Substitutions in a nanobody against a Leuconostoc citreum DUF722 protein

A helical methionine, surrounded by nonpolar nanobody side chains, marked the site on the target, the DUF722 domain-containing protein of Leuconostoc citreum. All structures and binding effects here were computed, not measured, and may be mistaken.

Target sequence: MSDRIDKLLTDYYSGVVEMEIAMRKADLKFPVTRDENIGGGKPVNKQSRSLDDILIREDEDTVLNELTAITRRYERLKTLISTFTPEYNQIASLRYNRRRGKHTWVHISLLLHLDEKTCRARLSELKKAISDKNNLF

Starting nanobody, numbered sequentially like the target: EVQLVESGGGLVQAGGSLRLFCAASGFSVSAYNMAWLRQAPGKRREWVALIQPDGNPNYADSVKDRFTISRDNAKNTVSLQMNSLKPEDTAIYFCARMEPGGGMLWGQGTQVTVSS

Computed backbone of the complex, before any changes:
């Protein structure tokens, strides 16, 4: 079982990927400001910072590339998961939202009224589908 | 009106601890993914900790095992316990609510400064 796939699913079900997307969108709307917050006064006049303007544009290109890549991977994973019946999503959501105690295989089987072997098999099938498309994730 | 107000920031020595608080109004903190973000001078904002409606937390690798996010539904607050603080933890810390559709709202922030 690949650590990469476990992390992918953990980030997906924990809301971390959605958080990363939201952060990159915020970075595009409110780019990193240089020195203007240190003065404690009004924002710096941007028209007097031609070198800073160049640096800001480079940062925006980087953030846009990161946002595009993260969003594409998120949508691809979401689409892949949607091709399975809802119980696959339920099993994975319970397994990867929590790494301690309450969502052991025993707990998942009790919550979903499925035996443990079925729960493990469903998750294994989902992970194999992800692995088979590894270049897309 | 939705509001997020951060408090508890201050100056602390490296190795010390600090607890931040976020008072929310206009919505229930238990209904949304709630997060702590931080922004150091000259750096992009980064997420620090996330807590889902079911109470499951998640942490950025840089703070895992040192920071703990928690929620008090009765007081409608979210808090961040920060232990073993390092100078690189110096930042403005923001409490955030994840929006449906991928946006977020955040407060004015509270300054945390860790001296060496």
């Amino acid at each position: 079982m690949s650590d990469r796939i476990d992390k992918l699913l953990t980030d997906y079900y924990s809301g971390v990927v959605e958080m990363e997307i939201a952060m990159r969108k915020a970075d595009l709307k409110f780019p990193v400001t240089r020195d203007e917050n240190i003065g404690g006064g009004k924002p710096v006049n941007k028209q007097s910072r031609s070198l800073d303007d160049i640096l800001i544009r480079e940062d925006e290109d980087t953030v846009l590339n990161e946002l595009t890549a993260i969003t594409r991977r998120y949508e691809r994973l979401k689409t892949l998961i949607s091709t399975f019946t809802p119980e696959y999503n339920q099993i994975a959501s319970l397994r990867y939202n929590r790494r301690r105690g309450k969502h052991t295989w025993v707990h998942i089987s009790l919550l979903l009224h499925l035996d443990e072997k079925t729960c493990r098999a469903r998750l294994s099938e989902l992970k194999k589908a992800i692995s088979d498309k590894n270049n897309l994730f | 009106e939705v509001q997020l107000v951060e408090s508890g920031g201050g100056l602390v020595q490296a190795g010390g601890s600090l607890r931040l608080f976020c008072a929310a109004s206009g919505f229930s903190v238990s209904a949304y993914n709630m997060a702590w973000l931080r922004q150091a001078p000259g750096k992009r904002r980064e997420w620090v900790a996330l807590i889902q409606p079911d109470g499951n937390p998640n942490y950025a690798d840089s703070v895992k095992d040192r920071f703990t996010i928690s929620r008090d539904n009765a007081k409608n607050t979210v808090s961040l316990q920060m232990n073993s603080l390092k100078p690189e933890d110096t930042a403005i810390y923001f409490c955030a609510r994840m929006e449906p559709g991928g946006g977020m709202l955040w407060g004015q922030g509270t300054q945390v400064t860790v001296s060496s």

That methionine, target Met19, met binder Ala35, Trp47, Met98 and Met104. The binder's CDR2 loop covered target Ser14 to Val16, while its framework reached target Met23, Phe30 and Glu66. Each step modified the best design so far and was compared with it.

1. With p.Leu50Val/p.Gln52Lys/p.Gly101Leu, predicted affinity fell sharply. Binder Leu50 had rested on target Gly15 and Val16, and binder Gln52 had hydrogen-bonded to the backbone of target Ser14. The variant could not be placed reliably, so disruption of those contacts was only a possible cause.

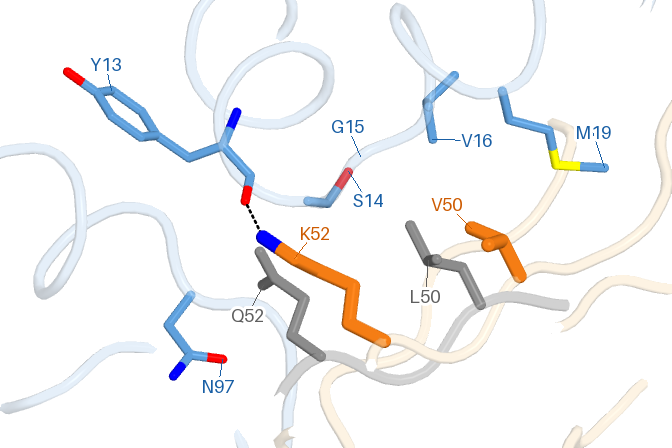
The substitutions p.Leu50Val/p.Gln52Lys near target Ser14, Gly15 and Val16, with old side chains gray, new ones orange and target residues blue. The close-ups each come from a single predicted structure, whose polar contacts are dashed; only those that persist from model to model count as bonds in the text.

2. The variant p.Asn33Arg/p.Asn58Met/p.Gly102Asp underperformed in silico. Binder Asn58 had lain against target Val16, whereas the other two positions only grazed the target. No dependable model of the complex emerged to explain the decline.

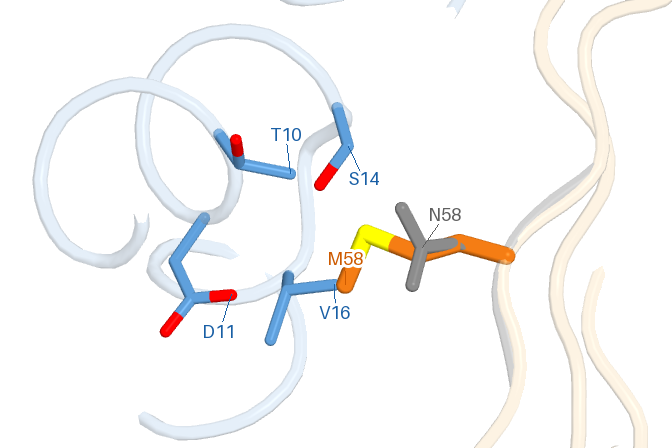
Binder p.Asn58Met, overlaid on the earlier pose, near target Ser14 and Val16.

3. The predicted effect of p.Leu50Thr/p.Asn56Gln/p.Met104Lys was strongly negative. Binder Met104 had covered target Met19, Ala22 and Met23, a nonpolar patch where a lysine's charge would probably be costly to bury. Leu50 of the binder was also lost, however, and the binding geometry was uncertain.

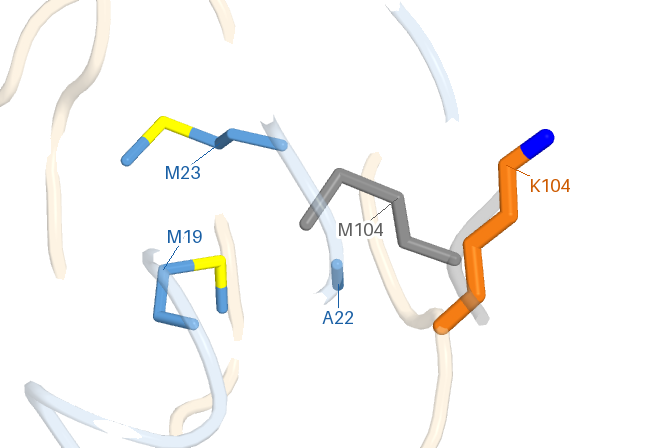
Binder p.Met104Lys beside target Met19, Ala22 and Met23.

4. With p.Gly102Pro, predicted affinity rose, and the substitution was kept. The CDR3 glycine had only brushed target Ala22 and Lys25. Proline packed against target Glu18 and Ile21, and the binder backbone at 101 and 102 hydrogen-bonded to target Lys25. Added surface and a stiffer loop plausibly outweighed the lost contact between binder Met104 and target Met19.

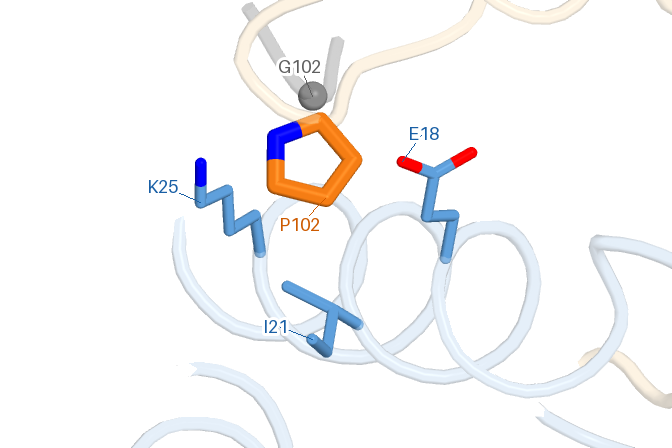
Binder p.Gly102Pro with target Glu18, Ile21 and Lys25.

5. The combination p.Leu50Trp/p.Asn58Asp/p.Gly101Ser greatly underperformed in silico. Binder Trp50 reached target Arg99 but left Val16, and binder position 101 lost its bond to target Lys25. The nanobody shifted, perhaps to fit the bulky ring. A new salt bridge from binder Asp58 to target Arg98 apparently could not compensate.

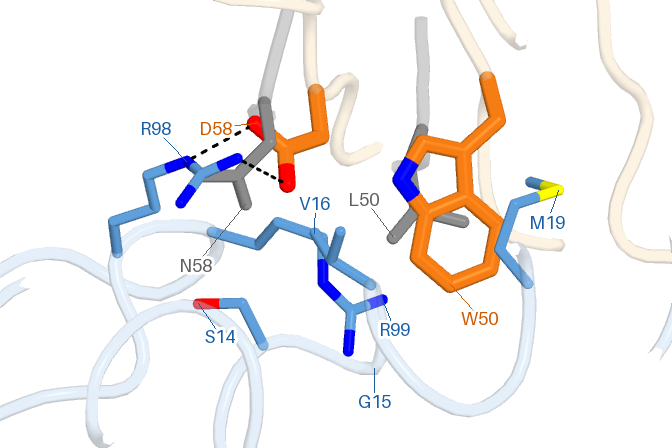
Binder p.Leu50Trp/p.Asn58Asp among target Val16, Met19, Arg98 and Arg99.

6. For p.Ala35Ile/p.Asn56Asp/p.Asn58Leu, the predicted effect was negative. Binder Ile35 gained packing against target Met19, as did binder Leu58 against target Ser14 and Arg98. Yet the nanobody moved, its Leu50 left target Gly15 and Val16, and its residue 56 stopped bonding to target Asn97, suggesting an unfavorable trade.

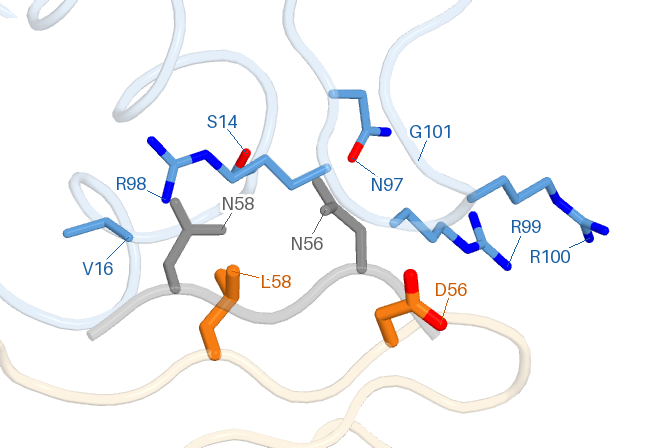
Binder p.Asn56Asp/p.Asn58Leu near target Ser14, Asn97 and Arg98.

7. After p.Leu50Ser/p.Asn58Ser/p.Gly103Lys, predicted affinity fell steeply. Binder Leu50 had spanned target Gly15, Val16 and Met19, which a small polar serine was unlikely to cover. Without a trustworthy pose, that explanation remained conjecture.

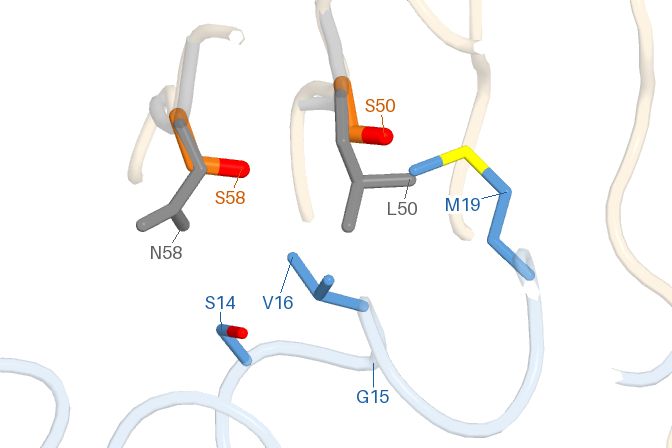
Binder p.Leu50Ser/p.Asn58Ser, overlaid on the earlier pose, with target Gly15, Val16 and Met19.

8. The set p.Gln52Glu/p.Gly55Phe/p.Asn56Gly had a large negative predicted effect. Binder Gln52 and Asn56 had both hydrogen-bonded to target Asn97, and the glutamine also to the backbone of target Tyr13. Charged glutamate lacks the amide's hydrogen-bond donor, which may have mattered, but the variant's placement was unresolved.

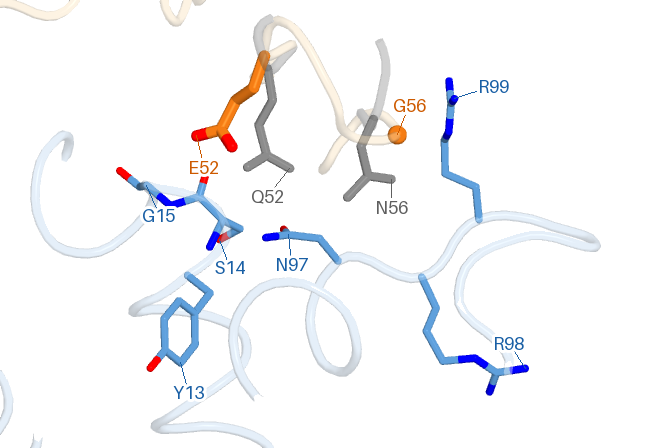
Binder p.Gln52Glu/p.Asn56Gly, overlaid on the earlier pose, near target Tyr13, Ser14 and Asn97.

9. On its own, p.Met104Leu left predicted affinity about level and was not kept. Leucine preserved the contacts with target Ala22 and Met23 and added Met19, while binder Met98 gained target Glu18. Losses may have offset this: binder Leu50 left target Met19, and binder Asn56 left target Arg99.

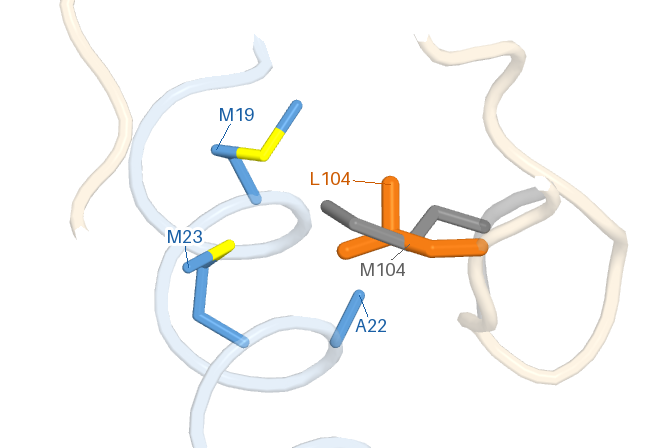
Binder p.Met104Leu with target Met19, Ala22 and Met23.

10. The variant p.Ala35Leu/p.Asn56Gly/p.Gly103Val underperformed in silico. Binder Leu35 settled against target Met19 as binder Leu50 lost it, hinting at competition for one surface. Glycine gave up the asparagine's contacts with target Asn97 and Arg99, and the valine made little contact.

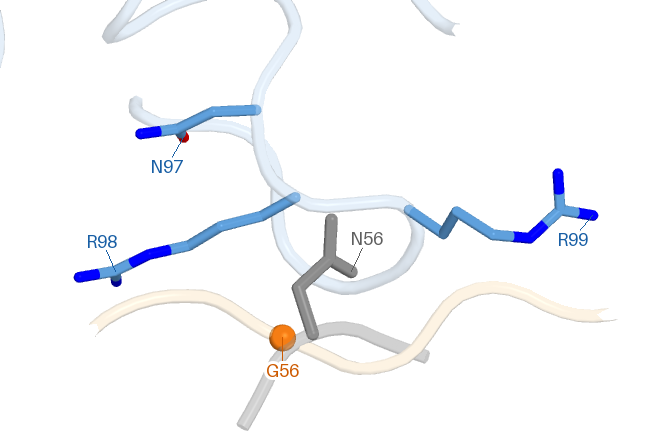
Binder p.Asn56Gly beside target Asn97, Arg98 and Arg99.

11. The predicted effect of p.Pro102Met was roughly neutral, so proline stayed. Methionine retained target Glu18 and Ile21 and stretched to Tyr74, but this position's backbone bond to target Lys25 disappeared. Extra reach seemingly balanced the lost bond.

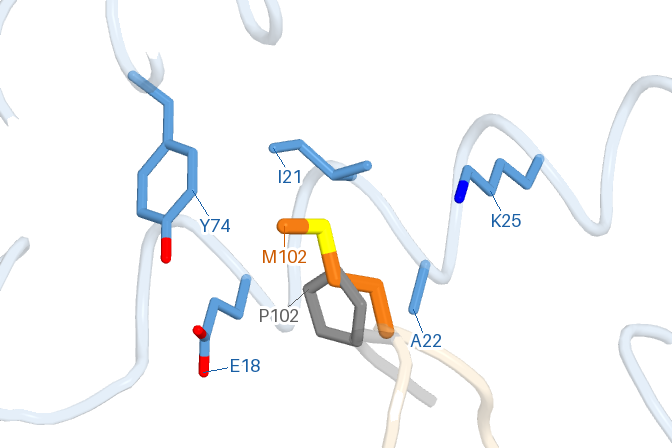
Binder p.Pro102Met among target Glu18, Ile21, Lys25 and Tyr74.

12. With p.Leu50His/p.Asp54Glu/p.Asn56Gln, predicted affinity fell markedly. In an altered pose, binder His50 bonded to the backbone of target Ser14 and kept Met19, but abandoned Gly15 and Val16. Binder positions 54 and 56 lost hydrogen bonds to target Arg99 and Asn97, respectively, so any of the three could have contributed.

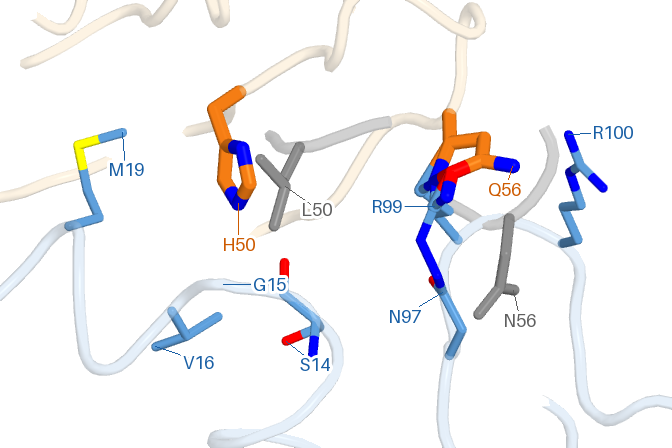
Binder p.Leu50His/p.Asn56Gln near target Ser14, Met19, Asn97 and Arg99.

13. The combination p.Asn56Gly/p.Pro102Met/p.Met104Leu outperformed in silico and became the best design so far. Binder Gly56 exchanged the asparagine's contacts for a backbone-to-backbone hydrogen bond with target Arg98. Binder Met102 covered target Glu18, Ile21, Ala22 and Tyr74, and binder Leu104 added target Met19. Both CDR3 substitutions had been neutral alone, suggesting that their value depended on context.

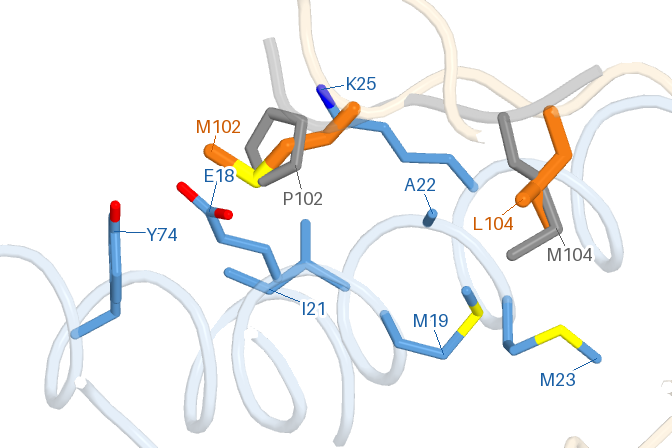
Binder p.Pro102Met/p.Met104Leu with target Glu18, Met19, Ile21, Ala22 and Tyr74.

14. The reversion p.Gly56Asn made little difference to predicted affinity, and glycine was retained. Asparagine hydrogen-bonded to and rested on target Asn97, replacing the backbone bond to target Arg98. The preceding gain therefore probably came from the two CDR3 substitutions together.

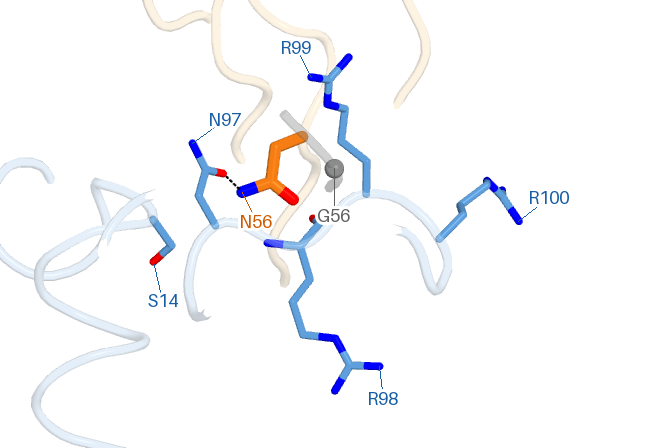
Binder p.Gly56Asn beside target Asn97 and Arg98.

15. For p.Asp54Arg/p.Asn58Gln/p.Gly103Asp, the predicted effect was positive, and all three were carried forward. Where glycine had made scant contact, binder Asp103 formed a salt bridge with target Lys25. The longer binder Gln58 reached target Ser14 as well as Val16, while binder Arg54 stayed peripheral. Charge pairing and added packing were plausible causes, though neither was isolated.

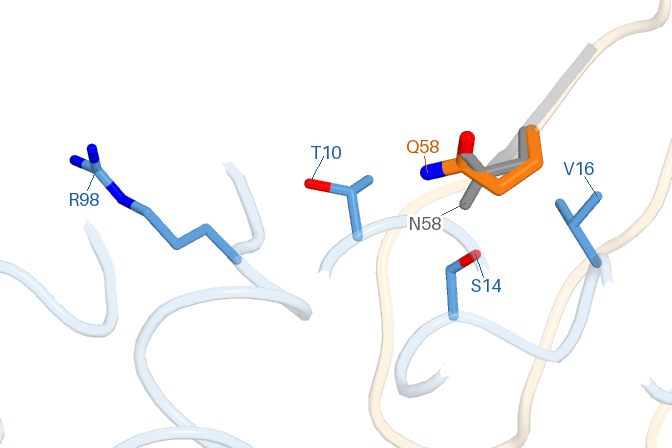
Binder p.Asn58Gln near target Ser14 and Val16.

16. With p.Leu104Tyr, predicted affinity fell. Tyrosine kept target Met19, reached Val16 and hydrogen-bonded to Glu20, but surrendered Ala22 and Met23. The nanobody shifted, and its framework Arg44 and Arg45 lost their salt bridges to target Asp27. The ring was probably too large for the space leucine had filled.

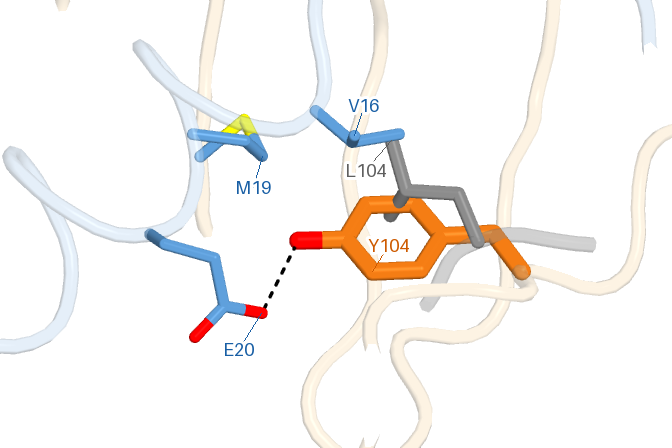
Binder p.Leu104Tyr with target Val16, Met19 and Glu20, the old binder overlaid on the new pose.

17. The variant p.Gly101Ser/p.Asp103Arg/p.Leu104Met underperformed in silico. Binder Ser101 and Met104 preserved their predecessors' contacts, but binder Arg103 lost the salt bridge to target Lys25. Charge reversal was thus a likely cause, although binder Arg44 also parted from target Asp27, and binder Arg45 lost contacts with target Ala26 and Phe30.

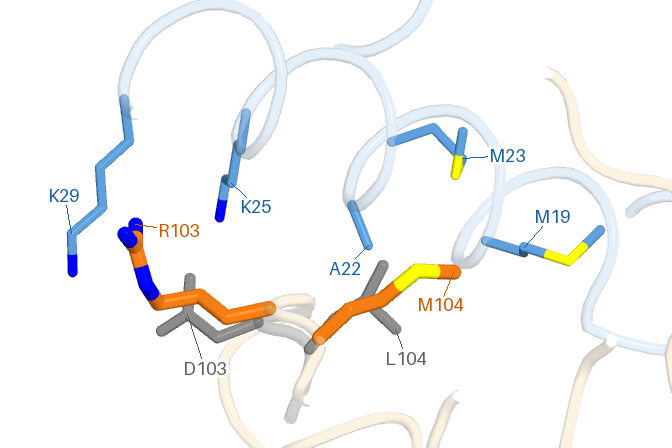
Binder p.Asp103Arg/p.Leu104Met near target Met19, Ala22, Met23 and Lys25.

The best design overall came from step 15 and far outperformed the starting nanobody in silico, with a confidently modelled interface. It carried p.Asp54Arg/p.Asn56Gly/p.Asn58Gln/p.Gly102Met/p.Gly103Asp/p.Met104Leu.

Final sequence: EVQLVESGGGLVQAGGSLRLFCAASGFSVSAYNMAWLRQAPGKRREWVALIQPRGGPQYADSVKDRFTISRDNAKNTVSLQMNSLKPEDTAIYFCARMEPGMDLLWGQGTQVTVSS

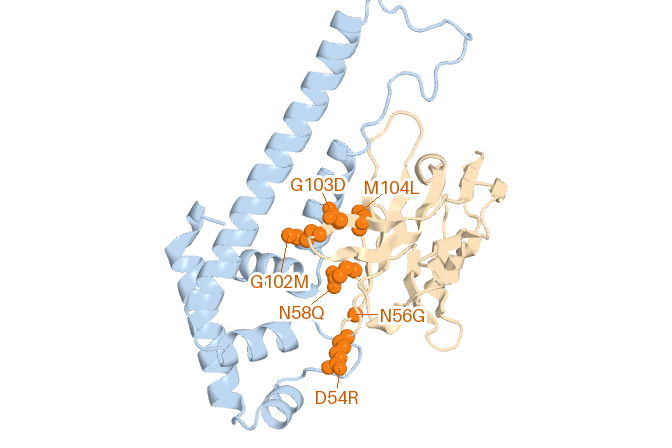
The whole final complex, with the target pale blue, the binder pale orange and side chains that differ from the start as orange spheres.

The predictions favored nonpolar side chains of moderate size along the target helix from Glu18 to Met23, supplied by binder Met98, Met102 and Leu104, with an acidic binder residue 103 facing target Lys25. In CDR2 they favored Leu50 over target Gly15, Val16 and Met19, and glutamines at binder 52 and 58 beside target Ser14; binder position 56 accepted glycine or asparagine. The unchanged framework provided packing through Leu37, Trp47 and Trp106, and salt bridges through Arg44 and Arg45.

The predictions disfavored tyrosine at binder 104 and, in combinations, positive charge at 103, either charge at 52 and larger residues at 35. Every variant that replaced binder Leu50 fared far worse in silico, although that substitution was never made alone. New contacts that came with a shift of the whole nanobody consistently accompanied lower predicted affinity.